The target is a ribosome hibernation promoting factor from an unclassified bacterium of the candidate division Zixibacteria. Proteins of this family hold ribosomes in an inactive state.

Target sequence: MQTRITARHYQLNNGIKEFAEERISSLSKFFENIIDVHIILDQERHNQIAELAVKVYGTHLRSKAKSSDMRASIDQAVEKMEQQLKKYKTRLKQKDPEKITRSKTFQMGSLEQPGSF

The binder was a nanobody of 126 residues, numbered here sequentially along the chain.

Starting sequence: QVQLVESGGGLVQAGGSLRLSCAASGRTSDIIRMGWFRQAQGKEREFVATIGILFGTTYYTNSVKGRFTISRDDATNTVYLQMNSLKPEDTAIYYCAAKTRPSGRDPNRPELYDYWGQGTQVTVSS

The site comprised a target helix bearing Glu18, Glu21 and Glu22, and a neighbouring strand bearing Thr3 and Ile5. The nanobody's CDR2 loop reached both, while CDR1 and CDR3 met the helix. All structures and outcomes here were computed, and none was measured in an assay. Each mutant was made from the best design so far, the incumbent, and compared with it.

## Mutant 1: Positions 52, 57 and 104

Three binder changes came together: Gly52 to Tyr, Thr57 to Leu and Gly104 to Trp. In CDR2, Gly52 had grazed the target's Glu21, and Thr57 had rested against its Asn14 and Lys17. In CDR3, the backbone of Gly104 had hydrogen-bonded to target Glu22.

Predicted binding was weaker, and the starting design remained the incumbent. The mutant could not be placed reliably on the target. All three side chains grew, so crowding was plausible, but no single change could be blamed.

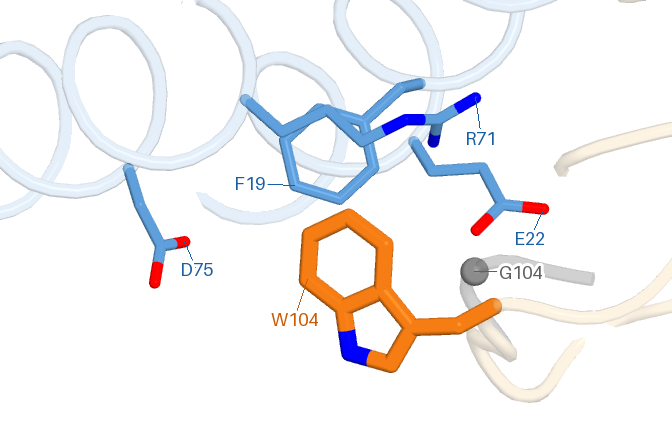
Gly104 to Trp, laid onto the earlier pose near target Phe19, Glu22, Arg71 and Asp75, with the old side chain gray, the new one orange and target residues blue, as in all close-ups. Each close-up shows one of several predicted models, with close polar atoms joined by dashes; the description keeps to bonds found in a majority of the models.

## Mutant 2: Positions 55 and 59

In CDR2, Phe55 was changed to Gln and Tyr59 to Val. Phe55 had lain between strand and helix, against target residues including Ile5, Ala20 and Ile24. Tyr59 had touched target Asn14 and Glu18 and hydrogen-bonded to the backbone of Asn14 and Gly15.

The mutant underperformed in silico and was dropped. No dependable pose emerged. Polar glutamine probably suited the hydrophobic groove poorly, although the loss of the tyrosine may also have mattered.

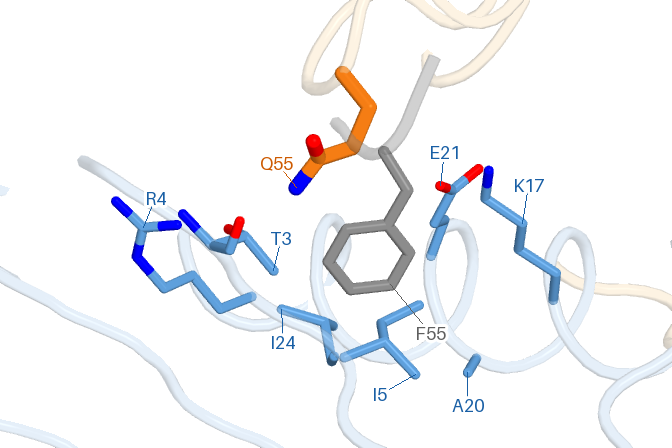
Phe55 to Gln, with target Thr3, Ile5, Ala20 and Ile24 among the residues drawn.

## Mutant 3: Positions 29 and 57

Ser29 in CDR1, which had no steady contact, was changed to Arg. Thr57, beside the target's Asn14 and Lys17, was changed to Val.

Predicted binding was improved, and this mutant became the incumbent. Arg29 just reached target Glu32, and Val57 kept the threonine's contacts, while binder Tyr59 lost its bond to target Gly15. The gain may have come from charge attraction, from a more hydrophobic side chain against the hydrocarbon stem of target Lys17, or from both.

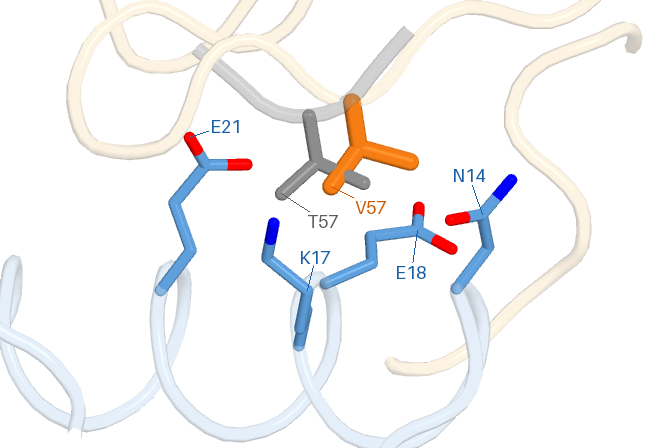
Thr57 to Val, with target Asn14, Lys17, Glu18 and Glu21.

## Mutant 4: Positions 54 and 108

Leu54 was changed to Met and Asn108 to Thr. Leu54, in CDR2, had nestled against the target's Thr3, Glu21 and Ile24, whereas Asn108, in CDR3, had made no lasting contact.

The pair came out ahead in the prediction and was carried forward. Met54 met the same residues, Thr108 stayed clear of the target, and binder Ile32 gained contact with target Glu21. Flexible methionine may have fitted the surface better, but the contacts offered little explanation.

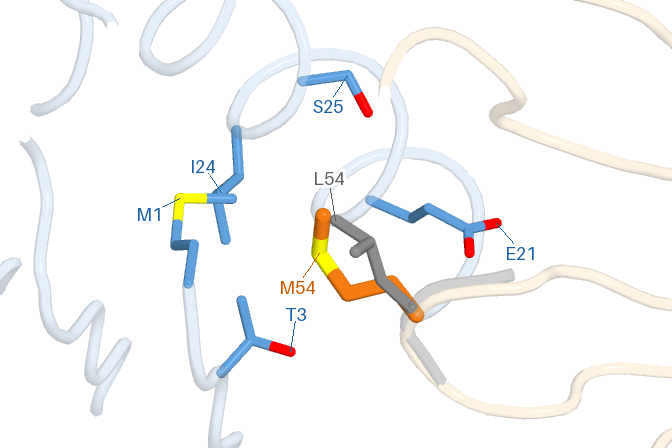
Leu54 to Met, with target Met1, Thr3, Glu21, Ile24 and Ser25.

## Mutant 5: Position 55

Phe55 alone was changed to Leu. Its ring had spanned the target groove from Thr3, Arg4 and Ile5 to Lys17, Ala20, Glu21 and Ile24.

This change was expected to reduce affinity and was not kept. The pose shifted: Leu55 reached target Ile39 but left Thr3, Arg4 and Lys17, and the salt bridge from binder Arg33 to target Glu21 was lost. In this background, the smaller side chain seemed to settle into the groove at the expense of contacts elsewhere.

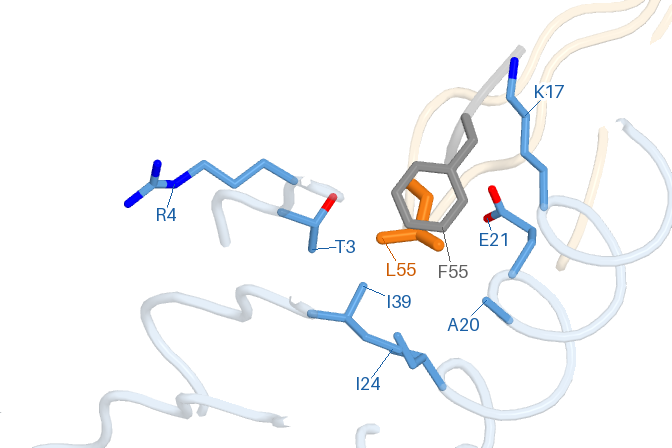
Phe55 to Leu, with target Thr3, Ala20, Ile24 and Ile39 among the residues drawn.

## Mutant 6: Positions 104 and 107

In CDR3, Gly104 and Pro107 were each changed to Val. The glycine's backbone had bonded to target Glu22, and the proline had leaned on target Glu18.

Predicted binding was essentially unchanged, so the incumbent stood. Val104 gave up the hydrogen bond and touched target Phe19, while Val107 stayed against Glu18. The new hydrophobic contact may have offset the lost bond.

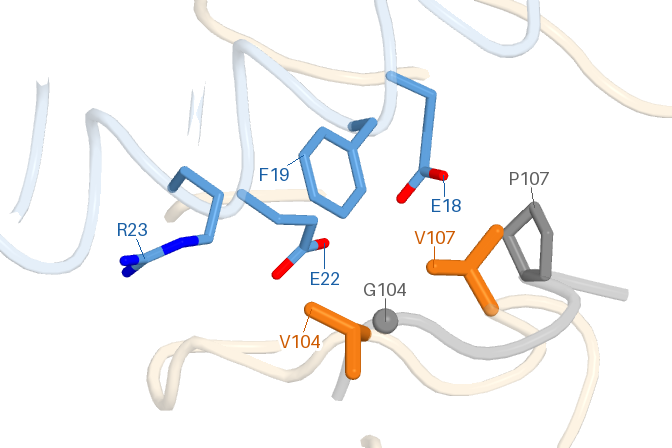
Gly104 to Val and Pro107 to Val, with target Glu18, Phe19, Glu22 and Arg23.

## Mutant 7: Position 102

Pro102 in CDR3, which had only brushed the target's Glu22 and Lys29, was changed to Ile.

The mutant came out about level in the prediction and was not adopted. Ile102 sat more fully against target Glu22 and Ser26, and binder Arg29 closed on target Glu32, but binder Ile32 left target Glu21. Gains and losses apparently balanced.

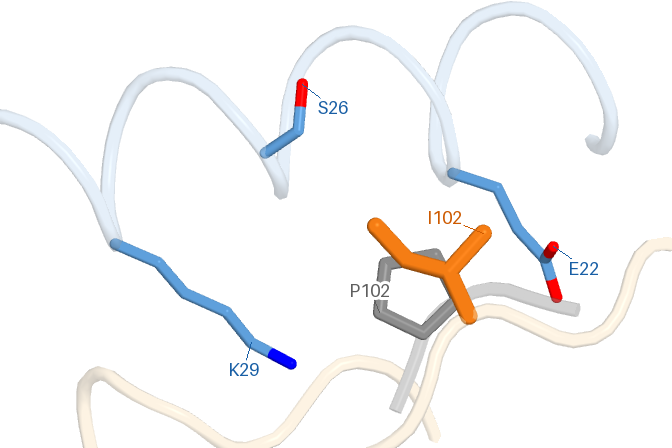
Pro102 to Ile, with target Glu22, Ser26 and Lys29.

## Mutant 8: Positions 54, 58 and 101

The changes were Met54 to Pro, Thr58 to Arg and Arg101 to Gly. Met54 had contacted the target's Thr3, Glu21 and Ile24, with a backbone bond to Glu21. Thr58 and Arg101 had skimmed target Asn14 and Lys29, respectively.

Predicted binding was much weaker, and all three were discarded. Arg58 and Gly101 remained marginal, while Pro54 bonded to target Thr3 but lost Ile24 and the bond to Glu21. Proline has no backbone NH to donate, which made it the likeliest cause, though it was not tested alone.

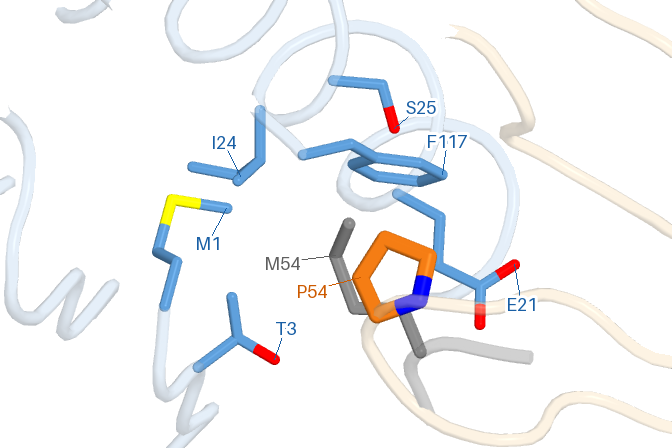
Met54 to Pro, with target Thr3, Glu21 and Ile24 among the residues drawn.

## Mutant 9: Position 59

Tyr59 was changed to Asp. In the incumbent, the tyrosine had lain against target Glu18 and hydrogen-bonded to it.

The mutant fell far behind in the prediction and was set aside. Asp59 brought a negative charge close to Glu18, and binder Phe55 lost contact with target Lys17. Trading a hydrogen bond for repulsion was the probable cost in this setting.

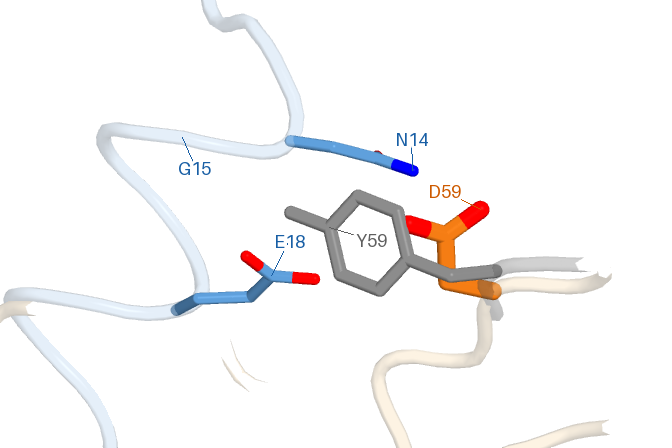
Tyr59 to Asp, with target Asn14, Gly15 and Glu18.

## Mutant 10: Positions 59, 102 and 106

Tyr59 to Asp was combined with Pro102 to Ile and Asp106 to Pro. Tyr59 had bonded to target Glu18, Pro102 had lightly touched target Glu22 and Lys29, and Asp106 in CDR3 had no steady partner.

Predicted binding was stronger, and all three changes entered the incumbent. The pose shifted, bringing binder Met54 to target Met1 and binder Phe55 to target Ile39. Ile102 met target Glu22 and Ser26, Asp59 still faced the like charge of Glu18, and Pro106 made no steady contact.

Neither Asp59 nor Ile102 had helped alone, so the gain evidently depended on Pro106 or on the combination. Proline may have stiffened CDR3, and removing Asp106 may have offset the new negative charge near an acidic helix.

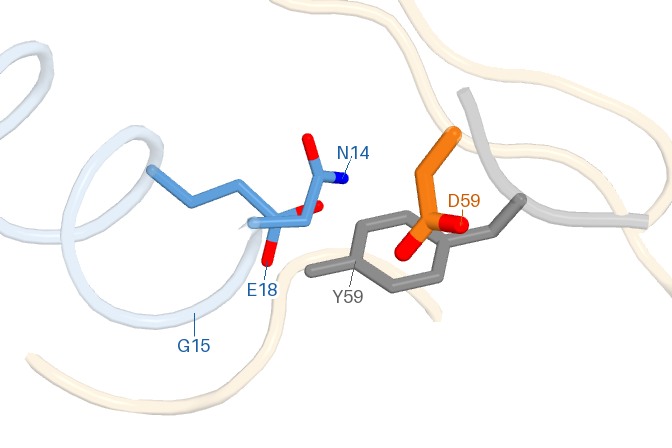
Tyr59 to Asp in the triple mutant, with target Asn14, Gly15 and Glu18.

## Mutant 11: Positions 29 and 101

Binder Arg29 was changed to Tyr and Arg101 to Gln. Arg29 had by now formed a salt bridge with target Glu32, while Arg101 had only slight contact with target Glu22.

Predicted binding was reduced, and the incumbent was retained. Tyr29 found no stable partner, and Gln101 remained peripheral. The lost salt bridge was the likely reason, although both changes removed positive charge near target glutamates.

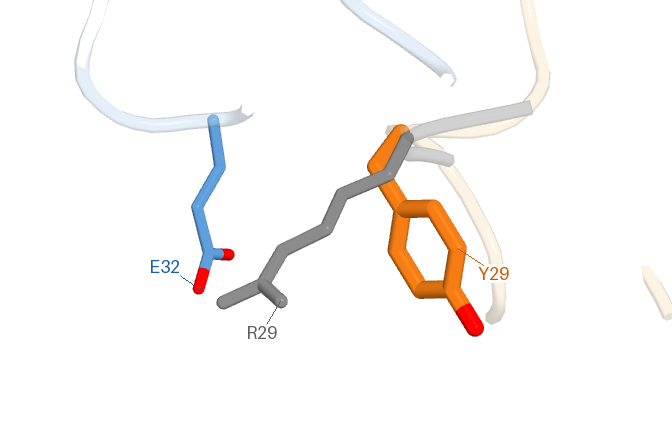
Arg29 to Tyr, with target Glu32.

## Mutant 12: Positions 29, 52 and 56

Arg29 to Tyr was joined by Gly52 to Asn and Gly56 to His. Arg29 had paired with target Glu32. Both CDR2 glycines had adjoined target Glu21, Gly52 loosely and Gly56 through a backbone hydrogen bond.

This mutant underperformed badly in silico and was abandoned. Its position on the target was uncertain. Beyond removing the salt bridge, the changes may have crowded Glu21 or disturbed a turn that needed glycine's flexibility.

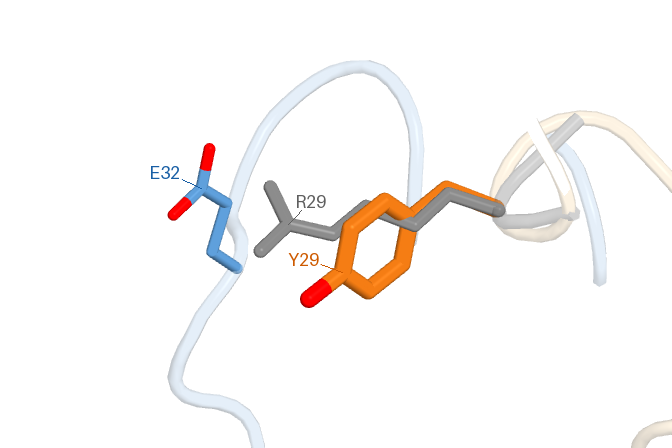
Arg29 to Tyr, laid onto the earlier pose, with target Glu32.

## Mutant 13: Positions 32, 59 and 107

The changes were Ile32 to Arg, Asp59 to Asn and Pro107 to Thr. Ile32, in CDR1, had rested on the target's Glu22 and Ser25, and the other two had flanked its Glu18.

Predicted binding was greatly reduced, and none was kept. New hydrogen bonds did form, from Arg32 to target Ser25 and the Glu22 backbone, and from Asn59 and Thr107 to Glu18. However, Arg32 approached the positive target Lys29, and binder Arg29 lost its salt bridge to target Glu32. These costs may have outweighed the added bonds, which often gain little when exposed to water.

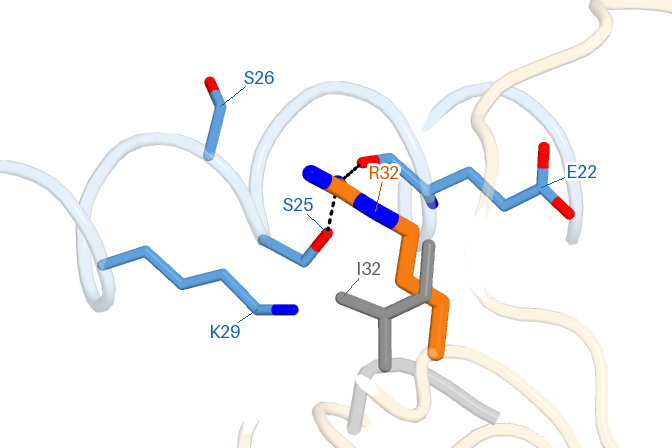
Ile32 to Arg, with target Glu22, Ser25, Ser26 and Lys29.

## Mutant 14: Position 107

Pro107, which had lain against target Glu18, was changed to Arg.

The change was expected to reduce affinity sharply, and the proline stayed. No trustworthy pose was obtained, despite the opposite charges. Since valine had been tolerated here in mutant 6, arginine's length or charge seemed a likelier problem than the loss of proline.

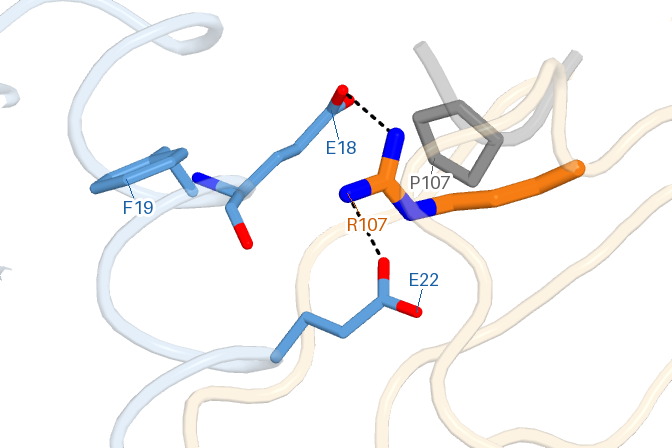
Pro107 to Arg, with target Glu18, Phe19 and Glu22.

## Mutant 15: Position 55

Phe55 to Leu was tried on the current incumbent, where the ring had touched the target's Thr3, Arg4, Ile5, Glu21, Ile24 and Ile39.

The mutant outperformed the incumbent in silico and replaced it. Leu55 kept these contacts except Ile39, and the bridge from binder Arg33 to target Glu21 survived. Binder Met54 gained target Ser28 while losing a backbone bond to Thr3. The contrast with mutant 5 suggested that the pose reached in mutant 10 let leucine fit without disrupting its neighbours.

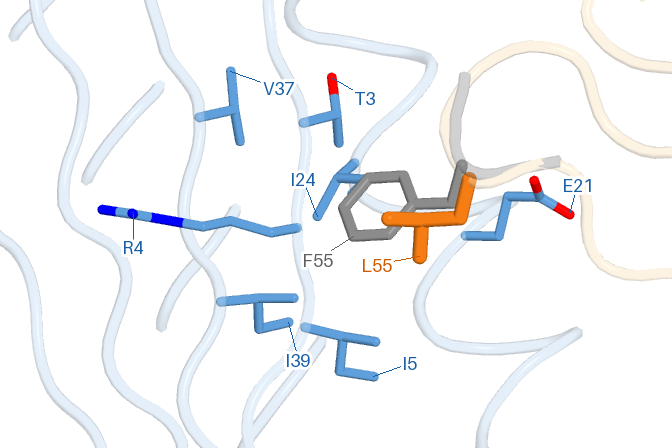
Phe55 to Leu, with target Thr3, Ile5, Ile24 and Ile39 among the residues drawn.

## The resulting design

Mutant 15 was the best design overall, with a confidently modelled interface and far stronger predicted binding than the start. It carried Arg29, Met54, Leu55, Val57, Asp59, Ile102, Pro106 and Thr108.

Final sequence: QVQLVESGGGLVQAGGSLRLSCAASGRTRDIIRMGWFRQAQGKEREFVATIGIMLGVTDYTNSVKGRFTISRDDATNTVYLQMNSLKPEDTAIYYCAAKTRISGRPPTRPELYDYWGQGTQVTVSS

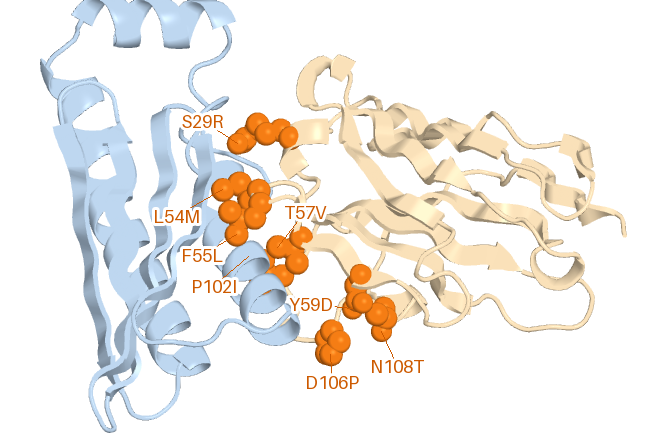
The final complex, with the target pale blue, the binder pale orange and side chains that differ from the start as orange spheres.

## What the target wanted

The predictions favored hydrophobic side chains at binder positions 54 and 55, covering the groove around target Thr3, Ile5 and Ile24. Methionine served at 54, and the choice of Phe or Leu at 55 depended on the background. Binder Ile32, Val57 and Ile102 lay along the helix, with compact Pro107 against target Glu18.

They also favored positive charges at particular places: binder Arg29, Arg33 and Lys99 paired with target Glu32, Glu21 and Glu22, respectively. Backbone hydrogen bonds from CDR2 to Glu21 and from CDR3 to Glu22 completed the interface.

The clearest changes to avoid were Arg at binder position 107 and Asp59 without its accompanying CDR3 changes. On the less certain evidence of combined changes, the predictions also disfavored Tyr at 29, Arg at 32, Pro at 54, Gln at 55, and bulky replacements for the glycines at 52, 56 and 104.